Engineer: What is the target, and where does the binder sit?

Analyst: It is prophage minor tail protein Z from Bacillota, possibly just one domain. The site is an exposed strand and the largely hydrophobic helix faces beside it. Every structure and change in binding here is predicted, not measured.

Engineer: The target sequence is: MITIDSIKFEEVERELGEYKAKAPIALSRALNRAAAKAKTNASRKAREQYNIKAKDINSTINITKANKSSLRAVLRSTGERIPLIKFKVNPSNPRPKKPPKVLRVEVKRGGLKELIGGFVADINGNKVFKRTSKARLPIQQLFGPAVPQMLGTSSIKEFIENEASKVFDQRLDHEIKRIMGGNS

The starting 72-residue minibinder is: QTFEFEIIPEPLDEDEEDEEDDKKVSKKDLWELIMDNKAGKKGKRRLRFRYRLTDDDGEVEEESEVEVEEEQ

A model of the two together, with the target as the first chain:
């Protein structure tokens, strides 16, 4: 015999099954919002610490989105060391007639350094070089850190973790309301 | 060089010694993770983050970067 209690019990089991079936989708959506926020904040935080253009950071960063099967989002930055000319350099143009004694370079904000023997020359575009001796040659092109190195600092990692967690929580709460509030 | 920043859900059974099962987050574990987050447990992080920085040989960096990073 089926009773009213049996019918109510079956309905509860069905609804719980729907919630559990929708969980992977809700998690993947929240993970992907967190990853997008992490990218935006990683770029912004790195520019607060380094004198570099946003395009030179953002072009290195790609996101592999989560899906209901993998439940893993990955922010990946790949790049080589950045030519020193891309940071704050003064003078930033060649000065053949009035060569400076030192080149002023600021890779990190507030970290001004004077580079003795440094100079800018146009060899397939402006680049920063340094002579290795009093002789005119050889010269060596100088580089600053790659974007992966910038992003690997502990202060940037902690910041993006906190912000990603906030966005994840907000989006997950939204998805839970959608699931609990009806069929979506 | 490559920097990777992984974002994954924190497994619930990691704290409950559910090692006999196949260890990964199951569908019912996922719903429990969601409900735990909705309960708003204080101080519990609901995400796990993993970092990887590969192929960092690059100390041909300008003096200011190396000196600041290395000496302090």
């Amino acid at each position: 015999m089926i009773t009213i209690d049996s019918i109510k019990f079956e309905e509860v089991e069905r609804e719980l099954g729907e919630y559990k079936a929708k969980a992977p989708i809700a998690l993947s959506r929240a993970l992907n919002r967190a990853a997008a926020k992490a990218k935006t904040n990683a770029s912004r935080k790195a520019r607060e610490q380094y004198n570099i253009k946003a395009k030179d950071i953002n072009s290195t960063i790609n996101i592999t989105k989560a899906n209901k099967s993998s439940l893993r989002a990955v922010l990946r930055s790949t790049g080589e060391r950045i030519p020193l000319i891309k940071f704050k350099v003064n003078p930033s143009n060649p000065r053949p007639k009035k060569p400076p004694k030192v080149l002023r370079v600021e890779v990190k904000r507030g970290g001004l350094k004077e580079l003795i023997g440094g100079f800018v020359a146009d060899i397939n575009g402006n680049k920063v070089f340094k002579r290795t001796s009093k002789a005119r040659l050889p010269i060596q092109q100088l580089f600053g850190p790659a974007v992966p190195q910038m992003l690997g600092t502990s202060s940037i990692k902690e910041f993006i973790e906190n912000e990603a967690s906030k966005v994840f929580d907000q989006r997950l709460d939204h998805e839970i309301k959608r699931i609990m509030g009806g069929n979506s | 060089q490559t920097f990777e920043f992984e974002i994954i859900p924190e497994p619930l059974d990691e704290d409950e010694e559910d090692e006999e099962d196949d260890k990964k987050v199951s569908k019912k574990d996922l719903w429990e993770l969601i409900m735990d987050n909705k309960a708003g447990k204080k101080g519990k992080r609901r995400l796990r983050f993993r970092y990887r920085l590969t192929d960092d040989d690059g100390e041909v960096e300008e003096e200011s970067e190396v000196e600041v990073e290395e000496e302090q």

How do they meet?

Analyst: The binder's first strand pairs with target residues A73 to G79, and its helix lies against target L27, L172 and I176. Each step mutates the baseline, the best design so far.

Engineer: Do E6Q, I7M, Y51F and L53M together strengthen binding?

Analyst: No, predicted binding weakens. In the baseline, binder E6 forms a salt bridge with target R72, and binder Y51 hydrogen-bonds to target K157 and E161. Losing that charge and hydroxyl may hurt, but the variant has no reliable pose to check.

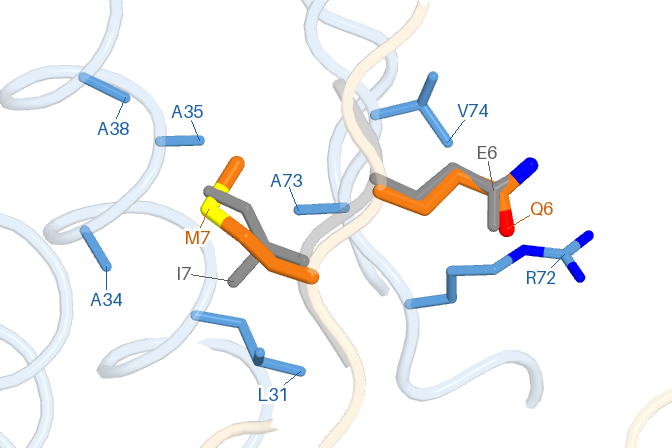
Binder mutations I7M and E6Q near target A35, R72 and V74, with old side chains gray, new ones orange and target residues blue. In every panel, a dashed line is a polar contact in that particular model; a bond that most other predictions lack is treated as absent in the text.

Engineer: Should F3L, W31Y, I34S and L47E bind worse than the baseline?

Analyst: Yes, far worse by prediction. Binder F3 sits among target L75, P148 and L151, while binder I34 and L47 cover target L172 and F168, respectively. Serine and glutamate plausibly suit those greasy surfaces poorly, though the new pose is uncertain.

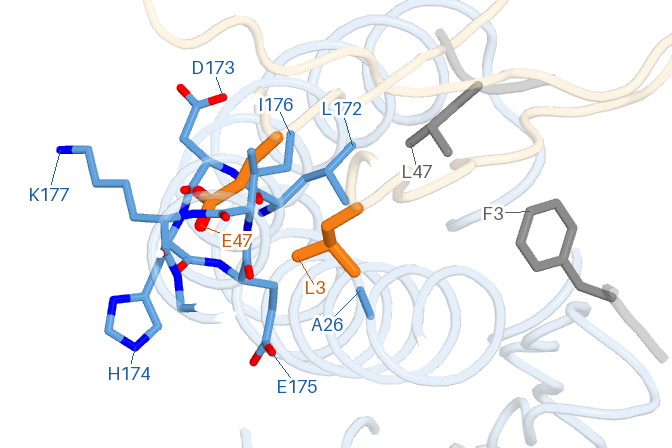
F3L and L47E, overlaid on the baseline pose, with target A26 and L172 to R178.

Engineer: Tighter or looser after F3H and R46K?

Analyst: Looser, as modelled, with no dependable pose. Histidine is more polar than the binder's F3, and lysine may not reproduce R46's contacts with target F168 and D169. Either could matter.

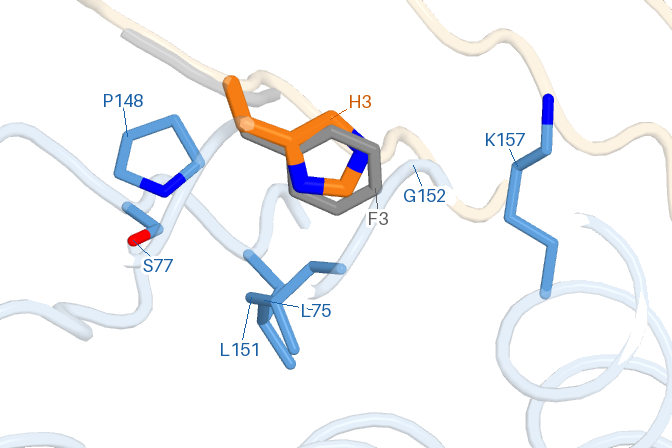
F3H beside target L75, P148 and L151.

Engineer: Are I8F, W31F, K38Y and D56Q tolerated without loss of affinity?

Analyst: No, predicted affinity falls. Binder I8 rests on target R72, and binder W31 on target Y19, K20, I179 and M180; the other two sites contribute little contact. With the variant's placement unclear, the cause stays open.

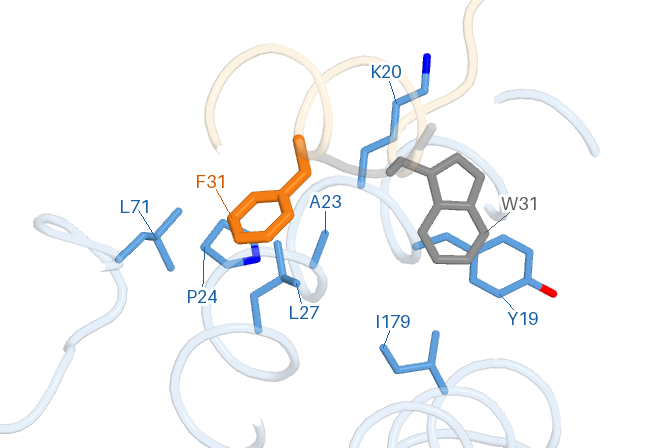
W31F, overlaid on the baseline pose, near target Y19, K20 and I179.

Engineer: Would Q1M, L33F, I34L and E70I disrupt binding?

Analyst: No, they enhance predicted binding and become the baseline. Binder M1 keeps glutamine's contacts, and L34 still touches target L172 and I176. Binder F33 adds target F168 to its contact with L27, while binder I70, replacing a glutamate with no steady partner, reaches target S165, F168 and D169. Covering that aromatic ring plausibly helps, although the pose also shifts.

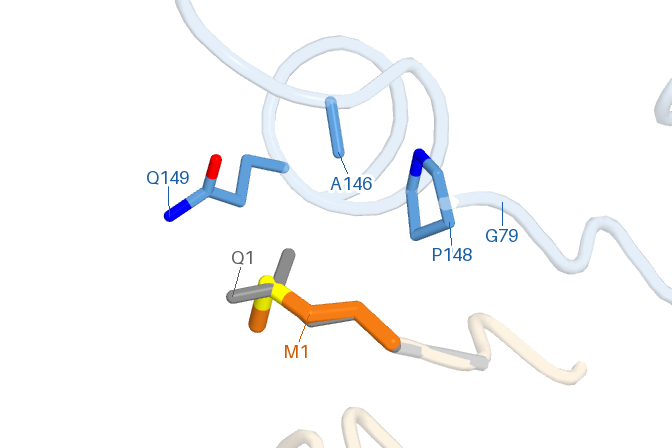
Q1M beside target G79, P148 and Q149.

Engineer: If the baseline acquires W31Q and L34M, which way does binding move?

Analyst: Probably nowhere; the prediction is about flat, so the baseline stays. Binder Q31 loses tryptophan's broad contact around target Y19, and binder M34 trades target A23, L172 and I176 for V12. Binder R45 gains a hydrogen bond to target D169's backbone, but the contacts hardly explain so little change.

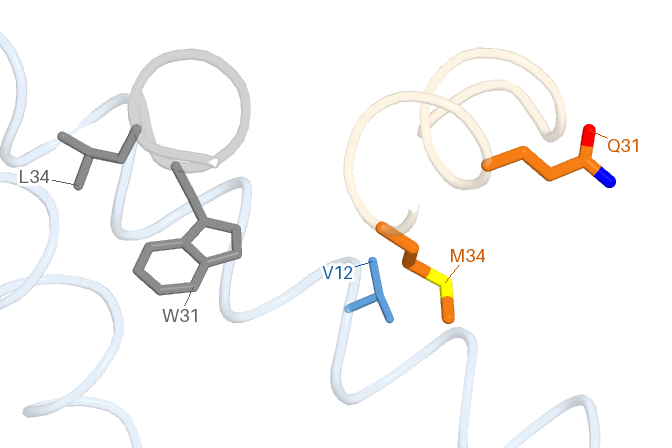
W31Q and L34M with target V12, the old binder overlaid on the new pose.

Engineer: Do F5L and L30S bring stronger binding?

Analyst: Yes, predicted binding strengthens, and both carry forward. Binder L5 keeps its backbone hydrogen bond to target L75 but loses the ring's packing against A38, L75 and I160. Binder S30 exchanges target L71 for A23 while staying on P24. Smaller side chains may let the helix settle, since binder F33 and M35 now reach target L172 and M180, respectively.

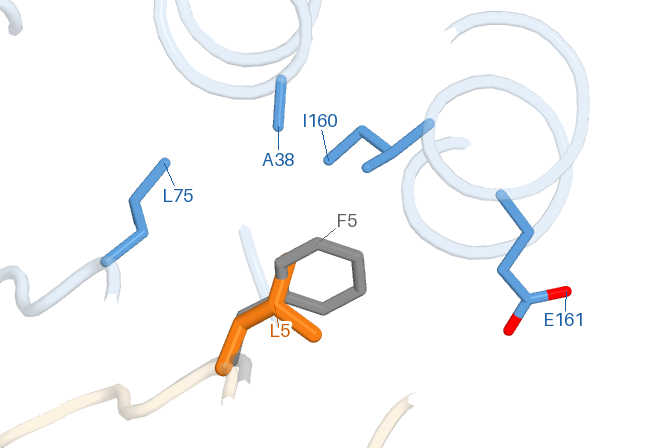
F5L among target A38, L75, I160 and E161.

Engineer: Should we expect F3L, P9L, L34V and E71G to bind worse?

Analyst: Yes, far worse in the prediction. Binder L3 loses target L75, and binder V34 leaves target L172 while gaining Y19 and L27. Binder L9 adds target F168 and a backbone bond to L71, and binder position 71 still only grazes target D169. New contacts evidently guarantee nothing.

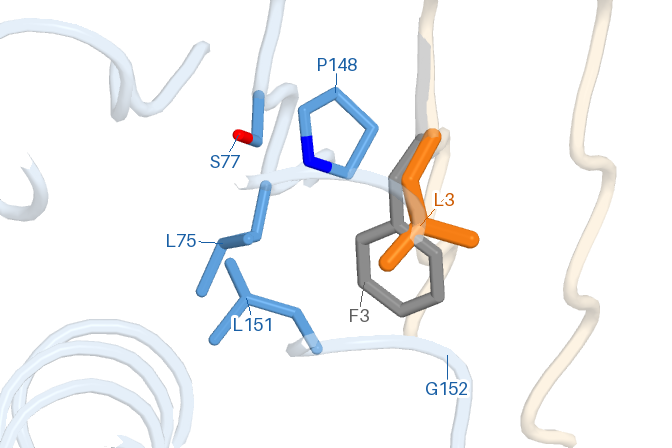
F3L with target L75, S77, P148 and L151.

Engineer: Tighter or looser with E4M, E6P, F33M and E71K?

Analyst: Much looser, as computed, and without a trustworthy pose. The binder gives up the glutamates that pair with target R76 and R72, plus the ring against target F168. Proline also lacks a backbone NH and tends to distort strands, so there are several suspects.

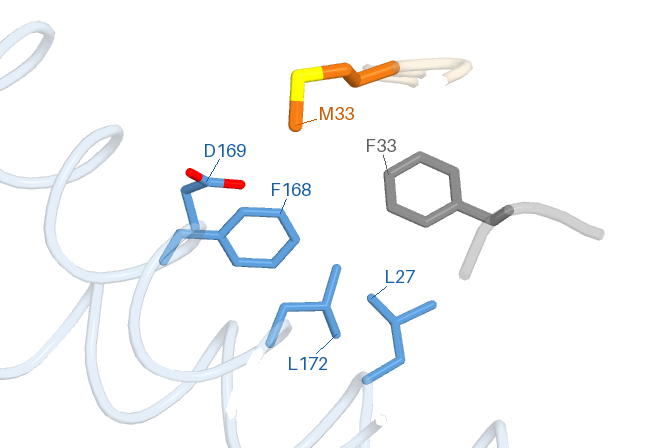
F33M, overlaid on the baseline pose, near target L27, F168 and L172.

Engineer: Does affinity survive F3L, E6R, S30M and Y51K?

Analyst: No, predicted affinity drops sharply. Binder R6 would face target R72, and binder K51 would sit near target K157 as well as E161. Charge repulsion and the smaller side chain at binder position 3 are plausible causes, but no pose is firm enough to tell.

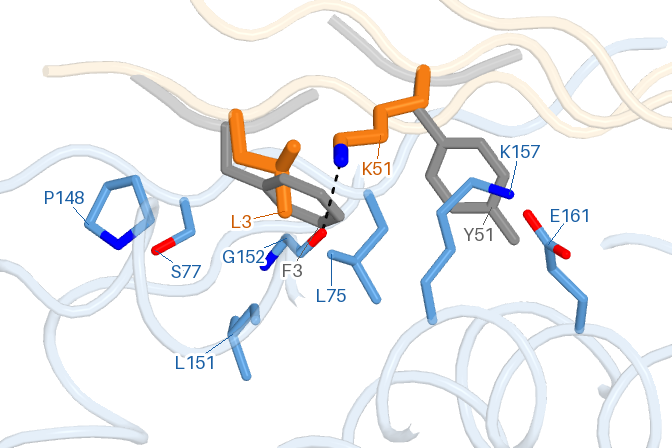
F3L and Y51K with target L75, P148, K157 and E161.

Engineer: Would Y51H and E62Y disrupt binding?

Analyst: Yes, modelled binding weakens. Binder H51 retains tyrosine's contacts with target K157 and E161, while binder Y62 replaces a salt bridge to target K157 with a hydrogen bond and packing. The lost charge pair may matter, as may packing lost elsewhere against target A34, E161 and M180.

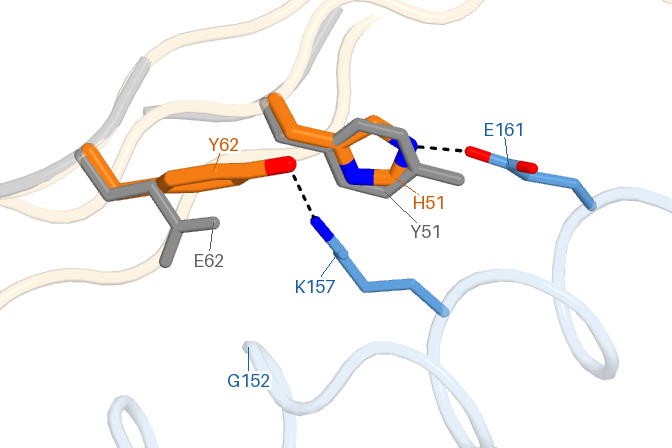
Y51H and E62Y near target K157 and E161.

Engineer: Where does binding go with V25L, N37F, D55N and V68R?

Analyst: Upward, the prediction says, making this the baseline. Binder F37 lies against target D169, L172, D173 and I176, where asparagine had no steady contact. Binder R68 forms a salt bridge with target E161, which valine only brushed. Binder L25 and N55 have no lasting partners, so the ring and the charge pair are the likelier contributors.

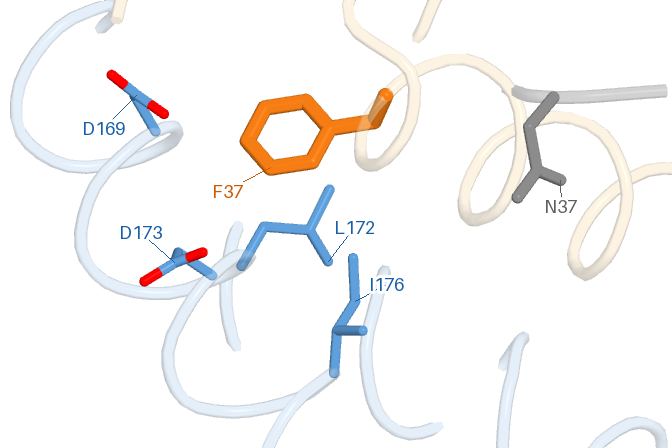
N37F with target D169, L172, D173 and I176, the old binder overlaid on the new pose.

Engineer: Do F3L, D22P, K27A and W31L strengthen binding?

Analyst: No, predicted binding weakens. Binder L3 loses target L75 and G152, binder L31 only skims target L16, and the other two sites make little contact. Since W31Q was tolerated alongside L34M, I suspect position 3 more: every variant replacing that phenylalanine has fared worse, though always with other mutations.

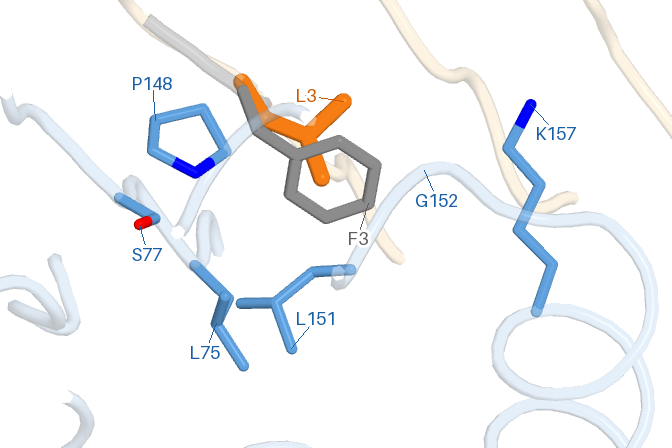
F3L beside target L75, P148, L151 and G152.

Engineer: Should K27A and E71G bind worse than the baseline?

Analyst: Yes, predicted binding is far worse. Neither binder residue has a firm contact before or after, yet the pose shifts, parting binder L47 from target S165 and binder I70 from target D169. Glycine may loosen the binder's end loop, but direct contacts don't explain the size of the drop.

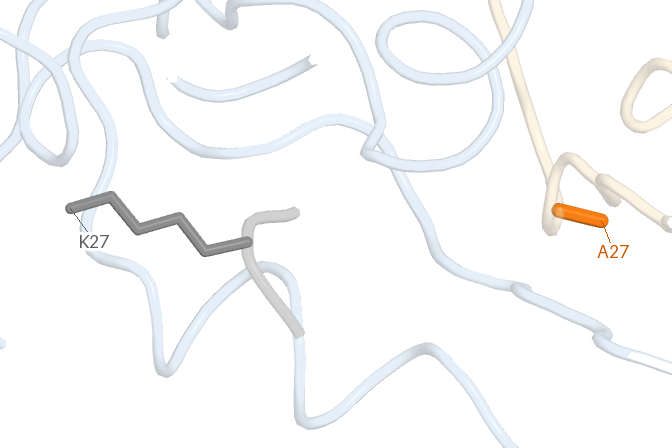
K27A, the old binder overlaid on the new pose, with no target residue close enough to draw.

Engineer: Tighter or looser after I8S and E71G?

Analyst: Far looser, as modelled. The binder adopts a different pose, with S8 grazing target R81, Q141 and F143 instead of resting on R72 as isoleucine did. Binder G71 still just brushes target D169. Every variant with E71G falls steeply, although that mutation never appears alone.

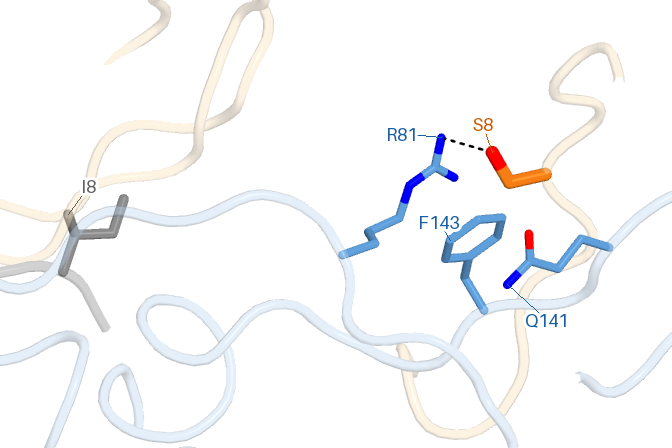
I8S near target R81, Q141 and F143, the old binder overlaid on the new pose.

Engineer: Which design comes out best?

Analyst: The one combining Q1M, L33F, I34L and E70I, then F5L and L30S, then V25L, N37F, D55N and V68R. It has a confidently modelled interface and is predicted to bind far better than the start. Its sequence is: MTFELEIIPEPLDEDEEDEEDDKKLSKKDSWEFLMDFKAGKKGKRRLRFRYRLTNDDGEVEEESEVEREIEQ

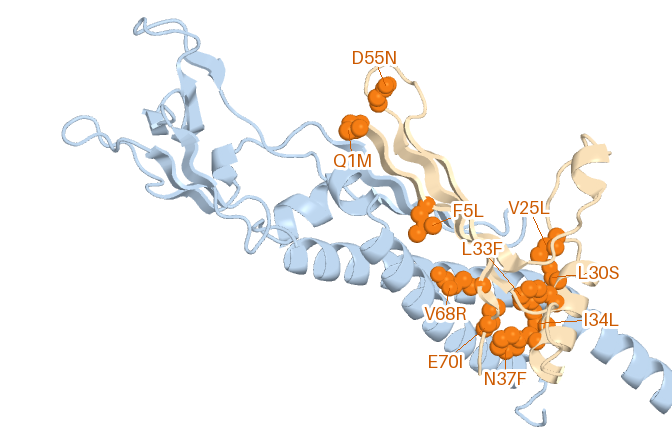
The final complex, with the target pale blue, the binder pale orange and side chains that differ from the start as orange spheres.

Engineer: So what does this target want from a binder?

Analyst: The predictions favor a strand pairing with target A73 to G79 through the backbone of binder positions 1, 3, 5 and 7. They favor phenylalanine at binder position 3, against target L75, P148 and L151, and glutamates at binder positions 4 and 6, facing target R76 and R72. Leucine suffices at binder position 5, and serine at 30.

They also favor hydrophobic cover for target L27, F168, L172 and I176, supplied by binder F33, L34, F37 and I70, with binder Y51 and R68 engaging target E161.

They disfavor variants that replace binder F3 or E71, remove the strand's acidic residues, put proline at position 6, or place serine or glutamate at binder positions 34 and 47. Because the mutations come in groups, each preference remains an inference.